Designing a minibinder against Propionivibrio lysozyme

The target was lysozyme from Propionivibrio: MLLARDLEPLEIYLSAVFPDLTQNEFDALASFCFNVGLRAFETSTMFRMLKAGDKTGAANEFGRWIHGGGKELPGLVRRRADERDLFLGR

The starting minibinder was: MISYEEILELAYRLFEVANSKEIKRAVSYLERKAKKSSGSEKEEYLKMAKIFKELLKEKKEEEQ

Modelled complex:
């Protein structure tokens, strides 16, 4: 769970790179980037789709980020589903 | 408040992946936060904005 202070670097970054995010889209991406790190995000298919304006495609990419230590983690599966739902406004 | 190390990491990431227009938006964000802040918090936002303004200058030179 993110605290307001932890979101500030991501707020600066995401508003600079993606100026047209809704609050829900921003919150979902901030949660994602905080968890996986900006370097991983920047090389992702999600990032490329967002840069191209394909938000629907980007939303579908959340579910791919579910592994830790080489195995699928149920906590990440839930977290990514929650982030996707938030991104989509659901 | 955001730490100096976090500011530098953010500057480093933006320089790697953002163009000058995007970096300018980061400067604008920081200036808006400074305007709504006071005391040491305002000073920290202005310090970050100054760092990102230098980054913007470097990026614009690179884009030429």
């Amino acid at each position: 769970m993110l605290l307001a202070r932890d979101l500030e670097p991501l707020e600066i970054y995401l508003s600079a790179v993606f100026p047209d995010l809704t609050q829900n889209e921003f919150d979902a991406l901030a949660s994602f980037c905080f968890n996986v790190g900006l370097r991983a995000f920047e090389t992702s298919t999600m990032f490329r789709m967002l840069k191209a304006g394909d938000k629907t495609g980007a939303a579908n990419e959340f579910g791919r980020w579910i592994h830790g230590g080489g195995k699928e983690l149920p906590g990440l599966v839930r977290r990514r589903a929650d982030e996707r739902d938030l991104f989509l406004g659901r | 408040m955001i730490s100096y190390e976090e500011i530098l990491e953010l500057a480093y990431r933006l320089f790697e992946v953002a163009n000058s227009k995007e970096i300018k938006r980061a400067v604008s964000y920081l200036e808006r936060k400074a305007k709504k802040s006071s005391g040491s918090e305002k000073e920290e936002y202005l310090k970050m904005a100054k760092i990102f303004k230098e980054l913007l200058k470097e990026k614009k030179e690179e884009e030429q």

Everything said here about structure and binding comes from computed predictions, with nothing measured.

The first round made two binder changes, Tyr29→Ile and Lys50→Glu, which together were expected to enhance affinity. Tyr29 had hydrogen-bonded to target Glu11 and rested against Glu11 and Ile12, whereas isoleucine lay against target Ser15 and Ala16. Binder Lys33 gained salt bridges to target Glu8 and Glu11, perhaps because the bulky ring was out of its way. Position 50 made no lasting contact with either side chain. Both changes were kept, making this the incumbent, or best design so far.

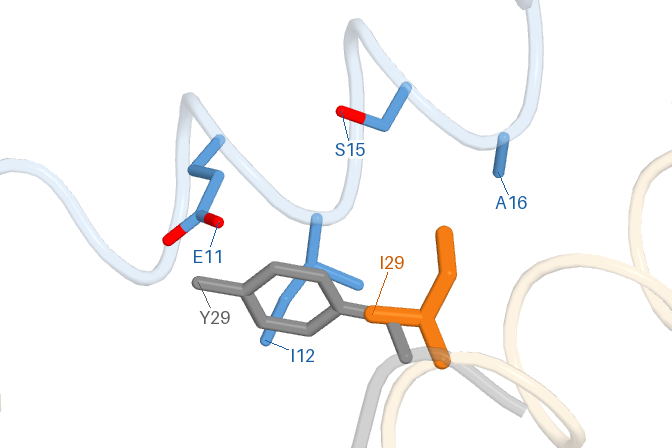
Tyr29→Ile, with the old side chain in gray, the new one in orange, and target Glu11, Ile12, Ser15 and Ala16 in blue. The close-ups each come from a single predicted structure, whose polar contacts are dashed; some don't hold up in repeat predictions, and the text doesn't count them.

Round two tried Arg13→His, which was expected to enhance affinity and was carried forward. Arginine had formed a salt bridge with target Glu42 but sat close to the positive Arg39. Histidine hydrogen-bonded to Glu42, stayed against target Tyr13 and added contact with Leu38. A mostly neutral ring probably suited this patch of mixed charge better.

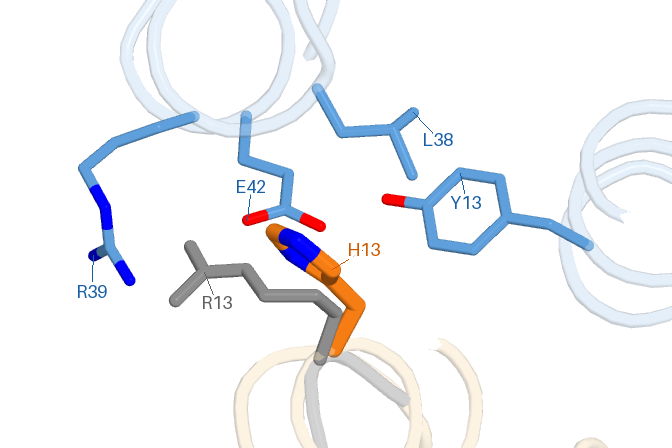
Arg13→His among target Tyr13, Leu38, Arg39 and Glu42.

In round three, Arg25→Val with Leu30→Met was expected to reduce affinity, so the incumbent stood. Valine still touched target Ala16 but lost arginine's hydrogen bond to that backbone and its contact with Pro19. Binder Ile29 also slipped off Ala16. Methionine met target Ile12 as leucine had, so the visible losses centred on position 25, though neither change was tested alone.

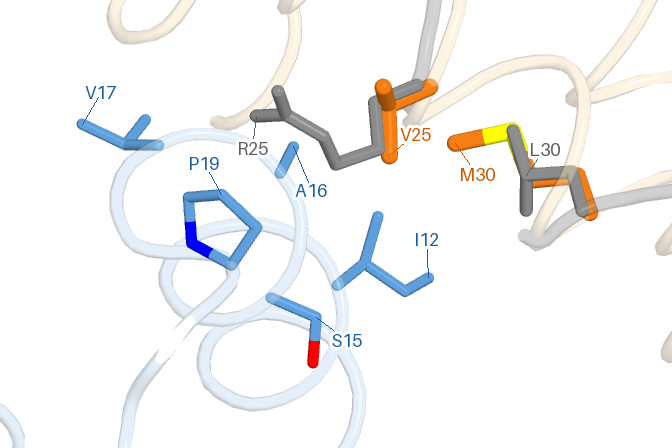
Arg25→Val and Leu30→Met near target Ile12, Ala16 and Pro19.

Round four combined His13→Asn, Arg25→Gln and Ala26→Asp, a set expected to reduce affinity sharply. It was dropped, and its contacts were unknown because it could not be placed reliably on the target. Ala26 had sat just within reach of target Ile12 and Ala16, so a charge there may have been costly, as may the loss of the histidine ring.

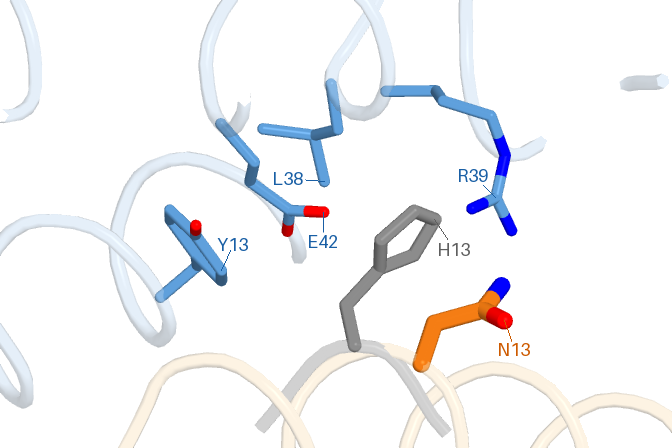
His13→Asn laid onto the earlier design's pose, with target Tyr13, Leu38, Arg39 and Glu42.

Glu6→Lys, Glu22→Arg and Ile29→Val came in round five and were expected to reduce affinity greatly. Again no trustworthy binding arrangement emerged, and the incumbent stayed. Glu22 had formed a salt bridge with target Lys51, making charge reversal a plausible cause, but its effect could not be separated from the others.

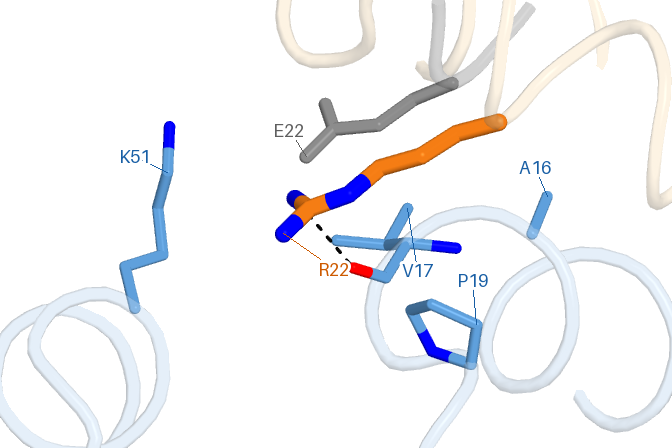
Glu22→Arg near target Ala16, Val17, Pro19 and Lys51.

Round six tested Leu30→Tyr, which was expected to reduce affinity and was discarded. Tyrosine stayed on target Ile12 and added a hydrogen bond to Glu8, but binder Lys33 lost its salt bridge and Tyr45 its hydrogen bond to that same glutamate. Binder Ile29 shifted from target Ala16 to Ile12, and binder Met1 gained a backbone hydrogen bond to target Arg5. The new interactions apparently did not repay those displaced.

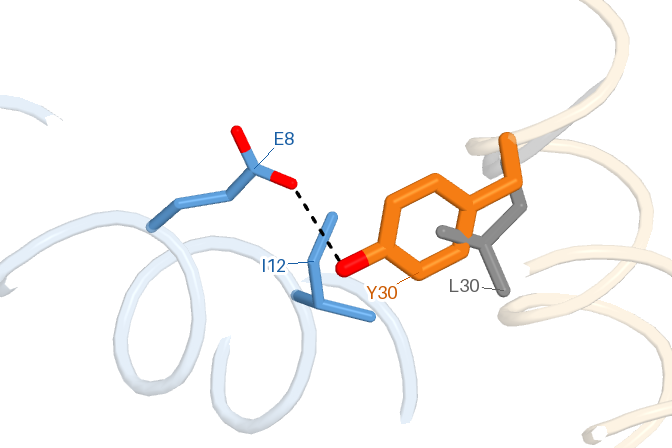
Leu30→Tyr beside target Glu8 and Ile12.

With Glu6→Gln in round seven, affinity was expected to stay about the same, and the change was not kept. Glutamine removed a negative charge near target Asp6 and traded contact with target Leu3 for Pro9. That repulsion may have been mild to begin with.

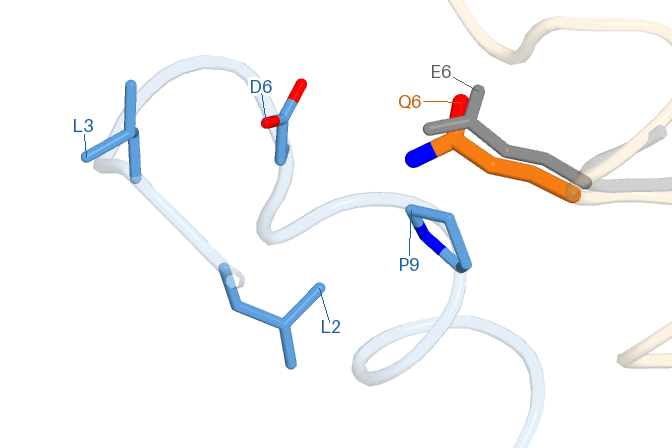
Glu6→Gln near target Leu2, Leu3, Asp6 and Pro9.

Round eight's change, Ile2→Met, was expected to enhance affinity and joined the incumbent. From the binder's N-terminal loop, isoleucine had touched target Glu8 and Pro9, while methionine reached Pro9 and Ile12. The longer, more flexible side chain seemed to find a better hydrophobic match.

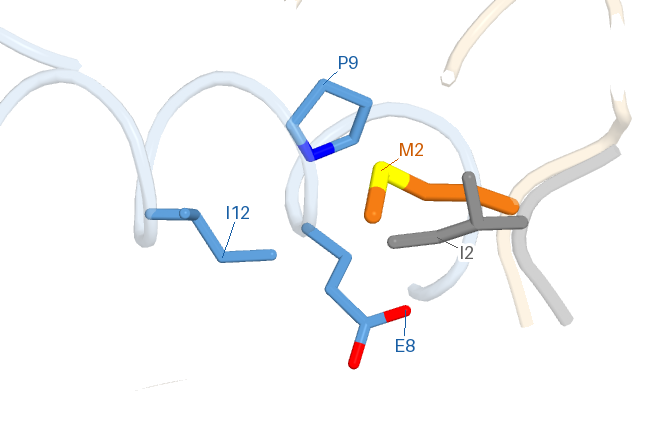
Ile2→Met beside target Glu8, Pro9 and Ile12.

In round nine, Tyr4→Pro was expected to leave affinity essentially unchanged and was not adopted. Neither residue engaged the target consistently, and proline was probably tolerated because it sat at the start of the first helix.

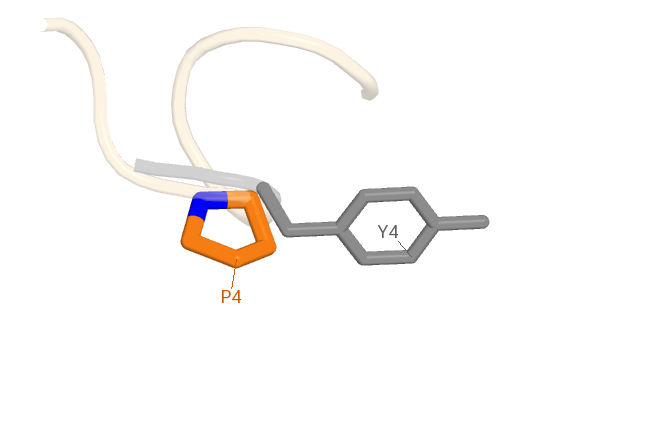
Tyr4→Pro, with no target residue close enough to draw.

Round ten tried Lys36→Arg, with no real effect expected on affinity, so lysine stayed. The change preserved the charge at a second-helix position where neither side chain held on to the target.

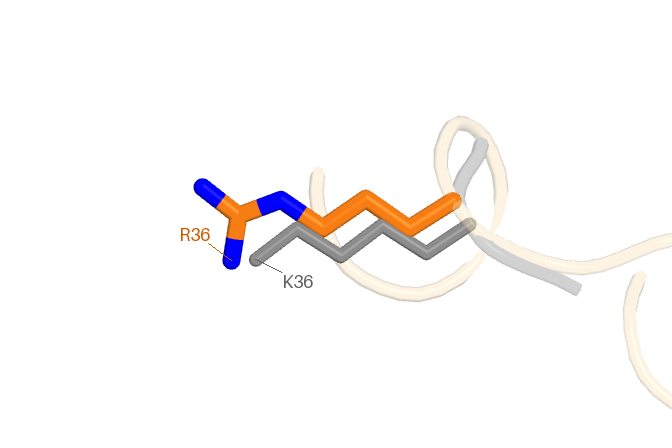
Lys36→Arg, with no target residue in range.

His13→Glu, in round eleven, was expected to reduce affinity and was set aside. Glutamate only grazed target Leu38, Arg39 and Glu42, giving up histidine's contact with Tyr13 and its hydrogen bond to Glu42. Binder Glu16 also ended up near Glu42. With opposite charges side by side on the target, either charge at position 13 seemed to meet an unfriendly neighbour.

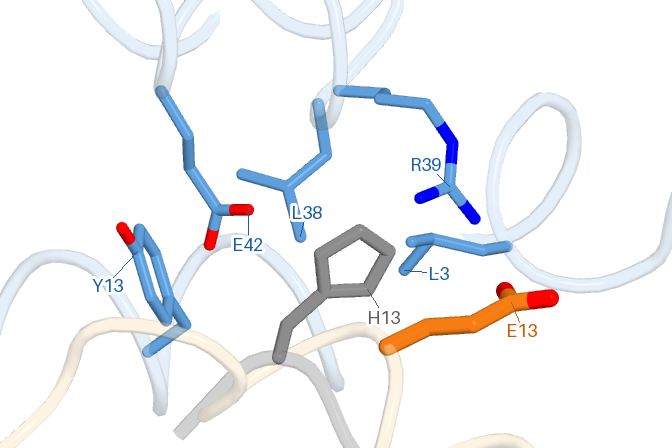
His13→Glu among target Tyr13, Leu38, Arg39 and Glu42.

Round twelve brought Met1→Trp, Glu6→Phe and Glu22→Ala, which were expected to reduce affinity severely and were rejected. The predicted complex was too uncertain to read contacts from. Alanine could not have kept the salt bridge to target Lys51, although the new aromatic side chains might also have disturbed the fit near target Glu8 and Pro9.

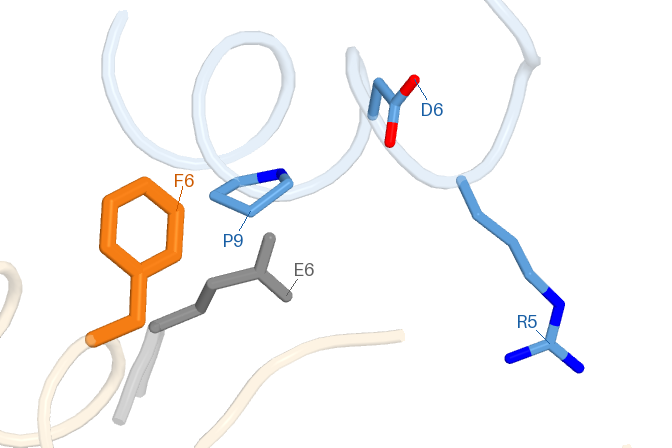
Glu6→Phe near target Arg5, Asp6 and Pro9.

Round thirteen brought Glu16→Lys, Arg25→Asn and Lys35→Glu, which were expected to enhance affinity and all entered the incumbent. Asparagine gave up target Pro19 but preserved the contact with Ala16 and the hydrogen bond to its backbone. Lys16 brushed target Glu42, perhaps offering a more compatible charge, while position 35 stayed out of the interface. Binder Val17 gained a backbone hydrogen bond to target Lys51. No single change could be credited.

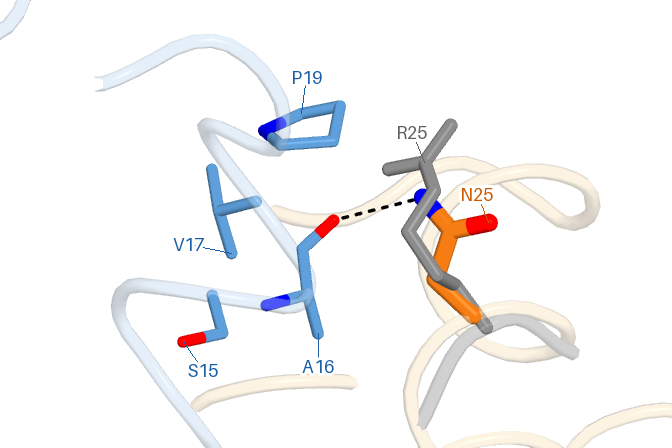
Arg25→Asn beside target Ser15, Ala16, Val17 and Pro19.

After Ala18→Gly, Glu61→Lys and Glu62→Leu in round fourteen, affinity was expected to hold level, and the incumbent remained. Glycine gave up only a glancing contact with target Val17, and the two third-helix positions had no persistent contact before or after.

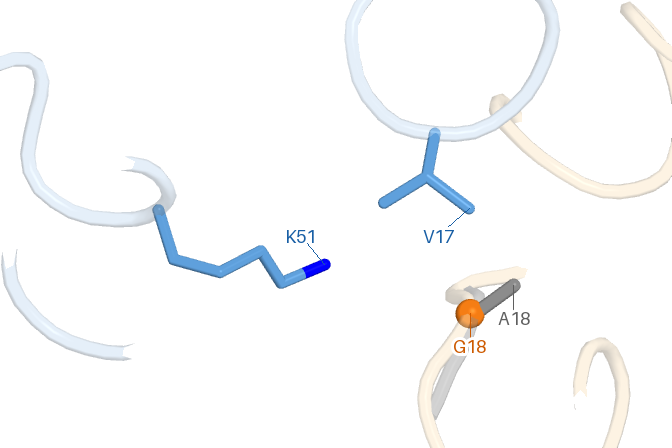
Ala18→Gly near target Val17 and Lys51.

In round fifteen, Glu22→Thr, Ser28→Asn and Lys42→Arg were expected to reduce affinity and were not retained. Threonine lay against target Ala16 and Val17 but lacked the salt bridge to Lys51. Binder His13 also lost its packing against target Leu38 and Glu42, and binder Val17 came off target Tyr13. Positions 28 and 42 were outside the interface, leaving threonine the likeliest cause.

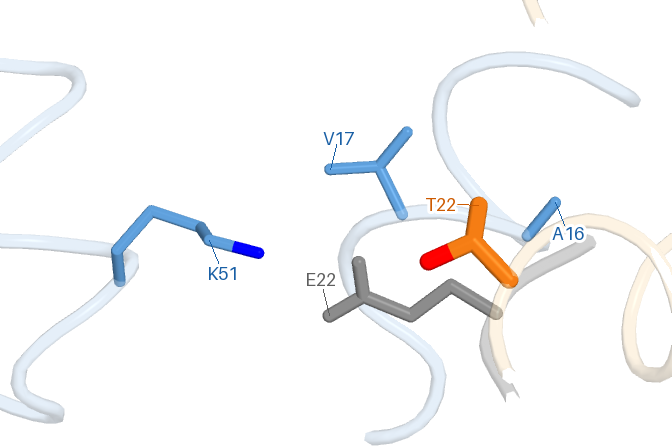
Glu22→Thr beside target Ala16, Val17 and Lys51.

Round sixteen tested Ala11→Met, which was expected to make little difference to affinity and was left out. Although next to the interface residue Leu10 on the binder's first helix, this position made no stable target contact even with the longer side chain.

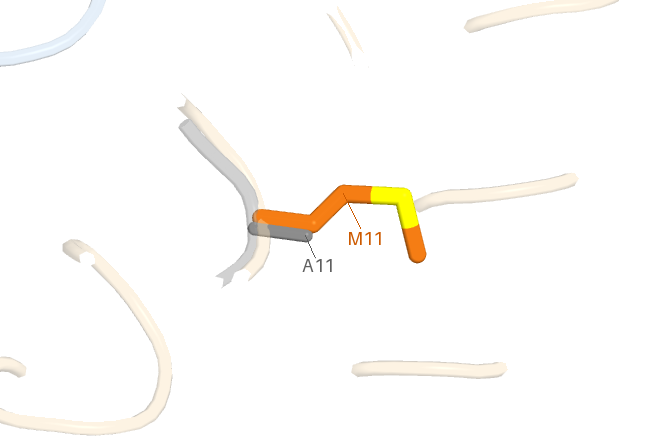
Ala11→Met, with no target residue near enough to show.

Round seventeen combined Ala18→Gly, Glu22→Thr and Ser40→Ala, a set expected to reduce affinity, so the incumbent held. Threonine again gave up the bridge to target Lys51, and binder His13 again loosened from target Leu38 and Glu42. Binder Glu6 also left target Pro9, while Gly18 and Ala40 made no lasting contacts. A similar loss with different companions strengthened the case against Thr22.

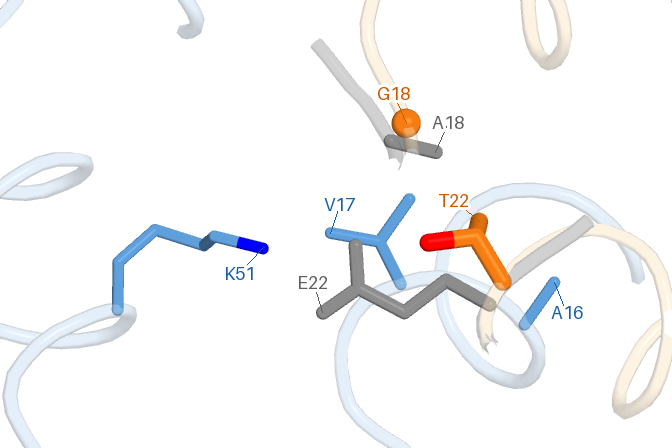
Glu22→Thr and Ala18→Gly near target Ala16, Val17 and Lys51.

The best design overall came from round thirteen. Together, its changes Ile2→Met, Arg13→His, Glu16→Lys, Arg25→Asn, Tyr29→Ile, Lys35→Glu and Lys50→Glu were expected to enhance affinity greatly over the start, and its interface was predicted with confidence.

Its sequence was: MMSYEEILELAYHLFKVANSKEIKNAVSILERKAEKSSGSEKEEYLKMAEIFKELLKEKKEEEQ

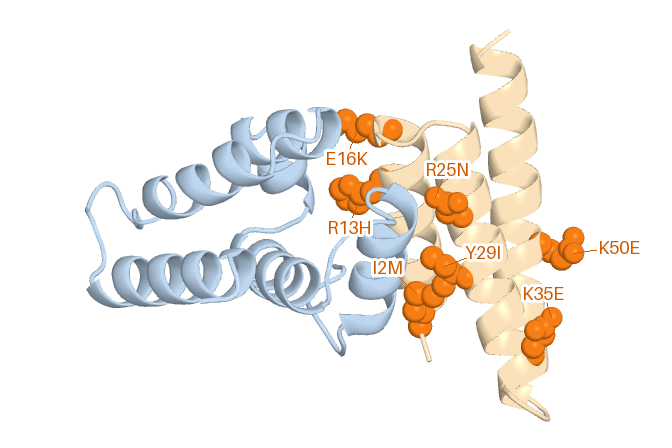
The whole final complex, with the target in pale blue, the binder in pale orange and side chains that differ from the start as orange spheres.

The predictions favored hydrophobic cover for target Pro9, Ile12 and Tyr13, supplied by binder Met2, Leu10, Leu14 and Val17, with Ile29 against target Ser15 and Ala16. At binder position 13 they preferred histidine, a mostly neutral ring able to hydrogen-bond, to either arginine or glutamate. Around this core, the favored design had Glu22 paired with target Lys51, a hydrogen-bond donor at position 25 for the backbone of target Ala16, Lys33 bridging target Glu8 and Glu11, and Tyr45 bonded to Glu8. The evidence for positions 22, 25 and 29 came only from combined changes.

The predictions argued against giving up the acid at binder position 22, putting tyrosine at 30, where it disrupted the bonds to target Glu8, and, less certainly, placing a charge at 26. Changes confined to positions away from the target brought no predicted gain.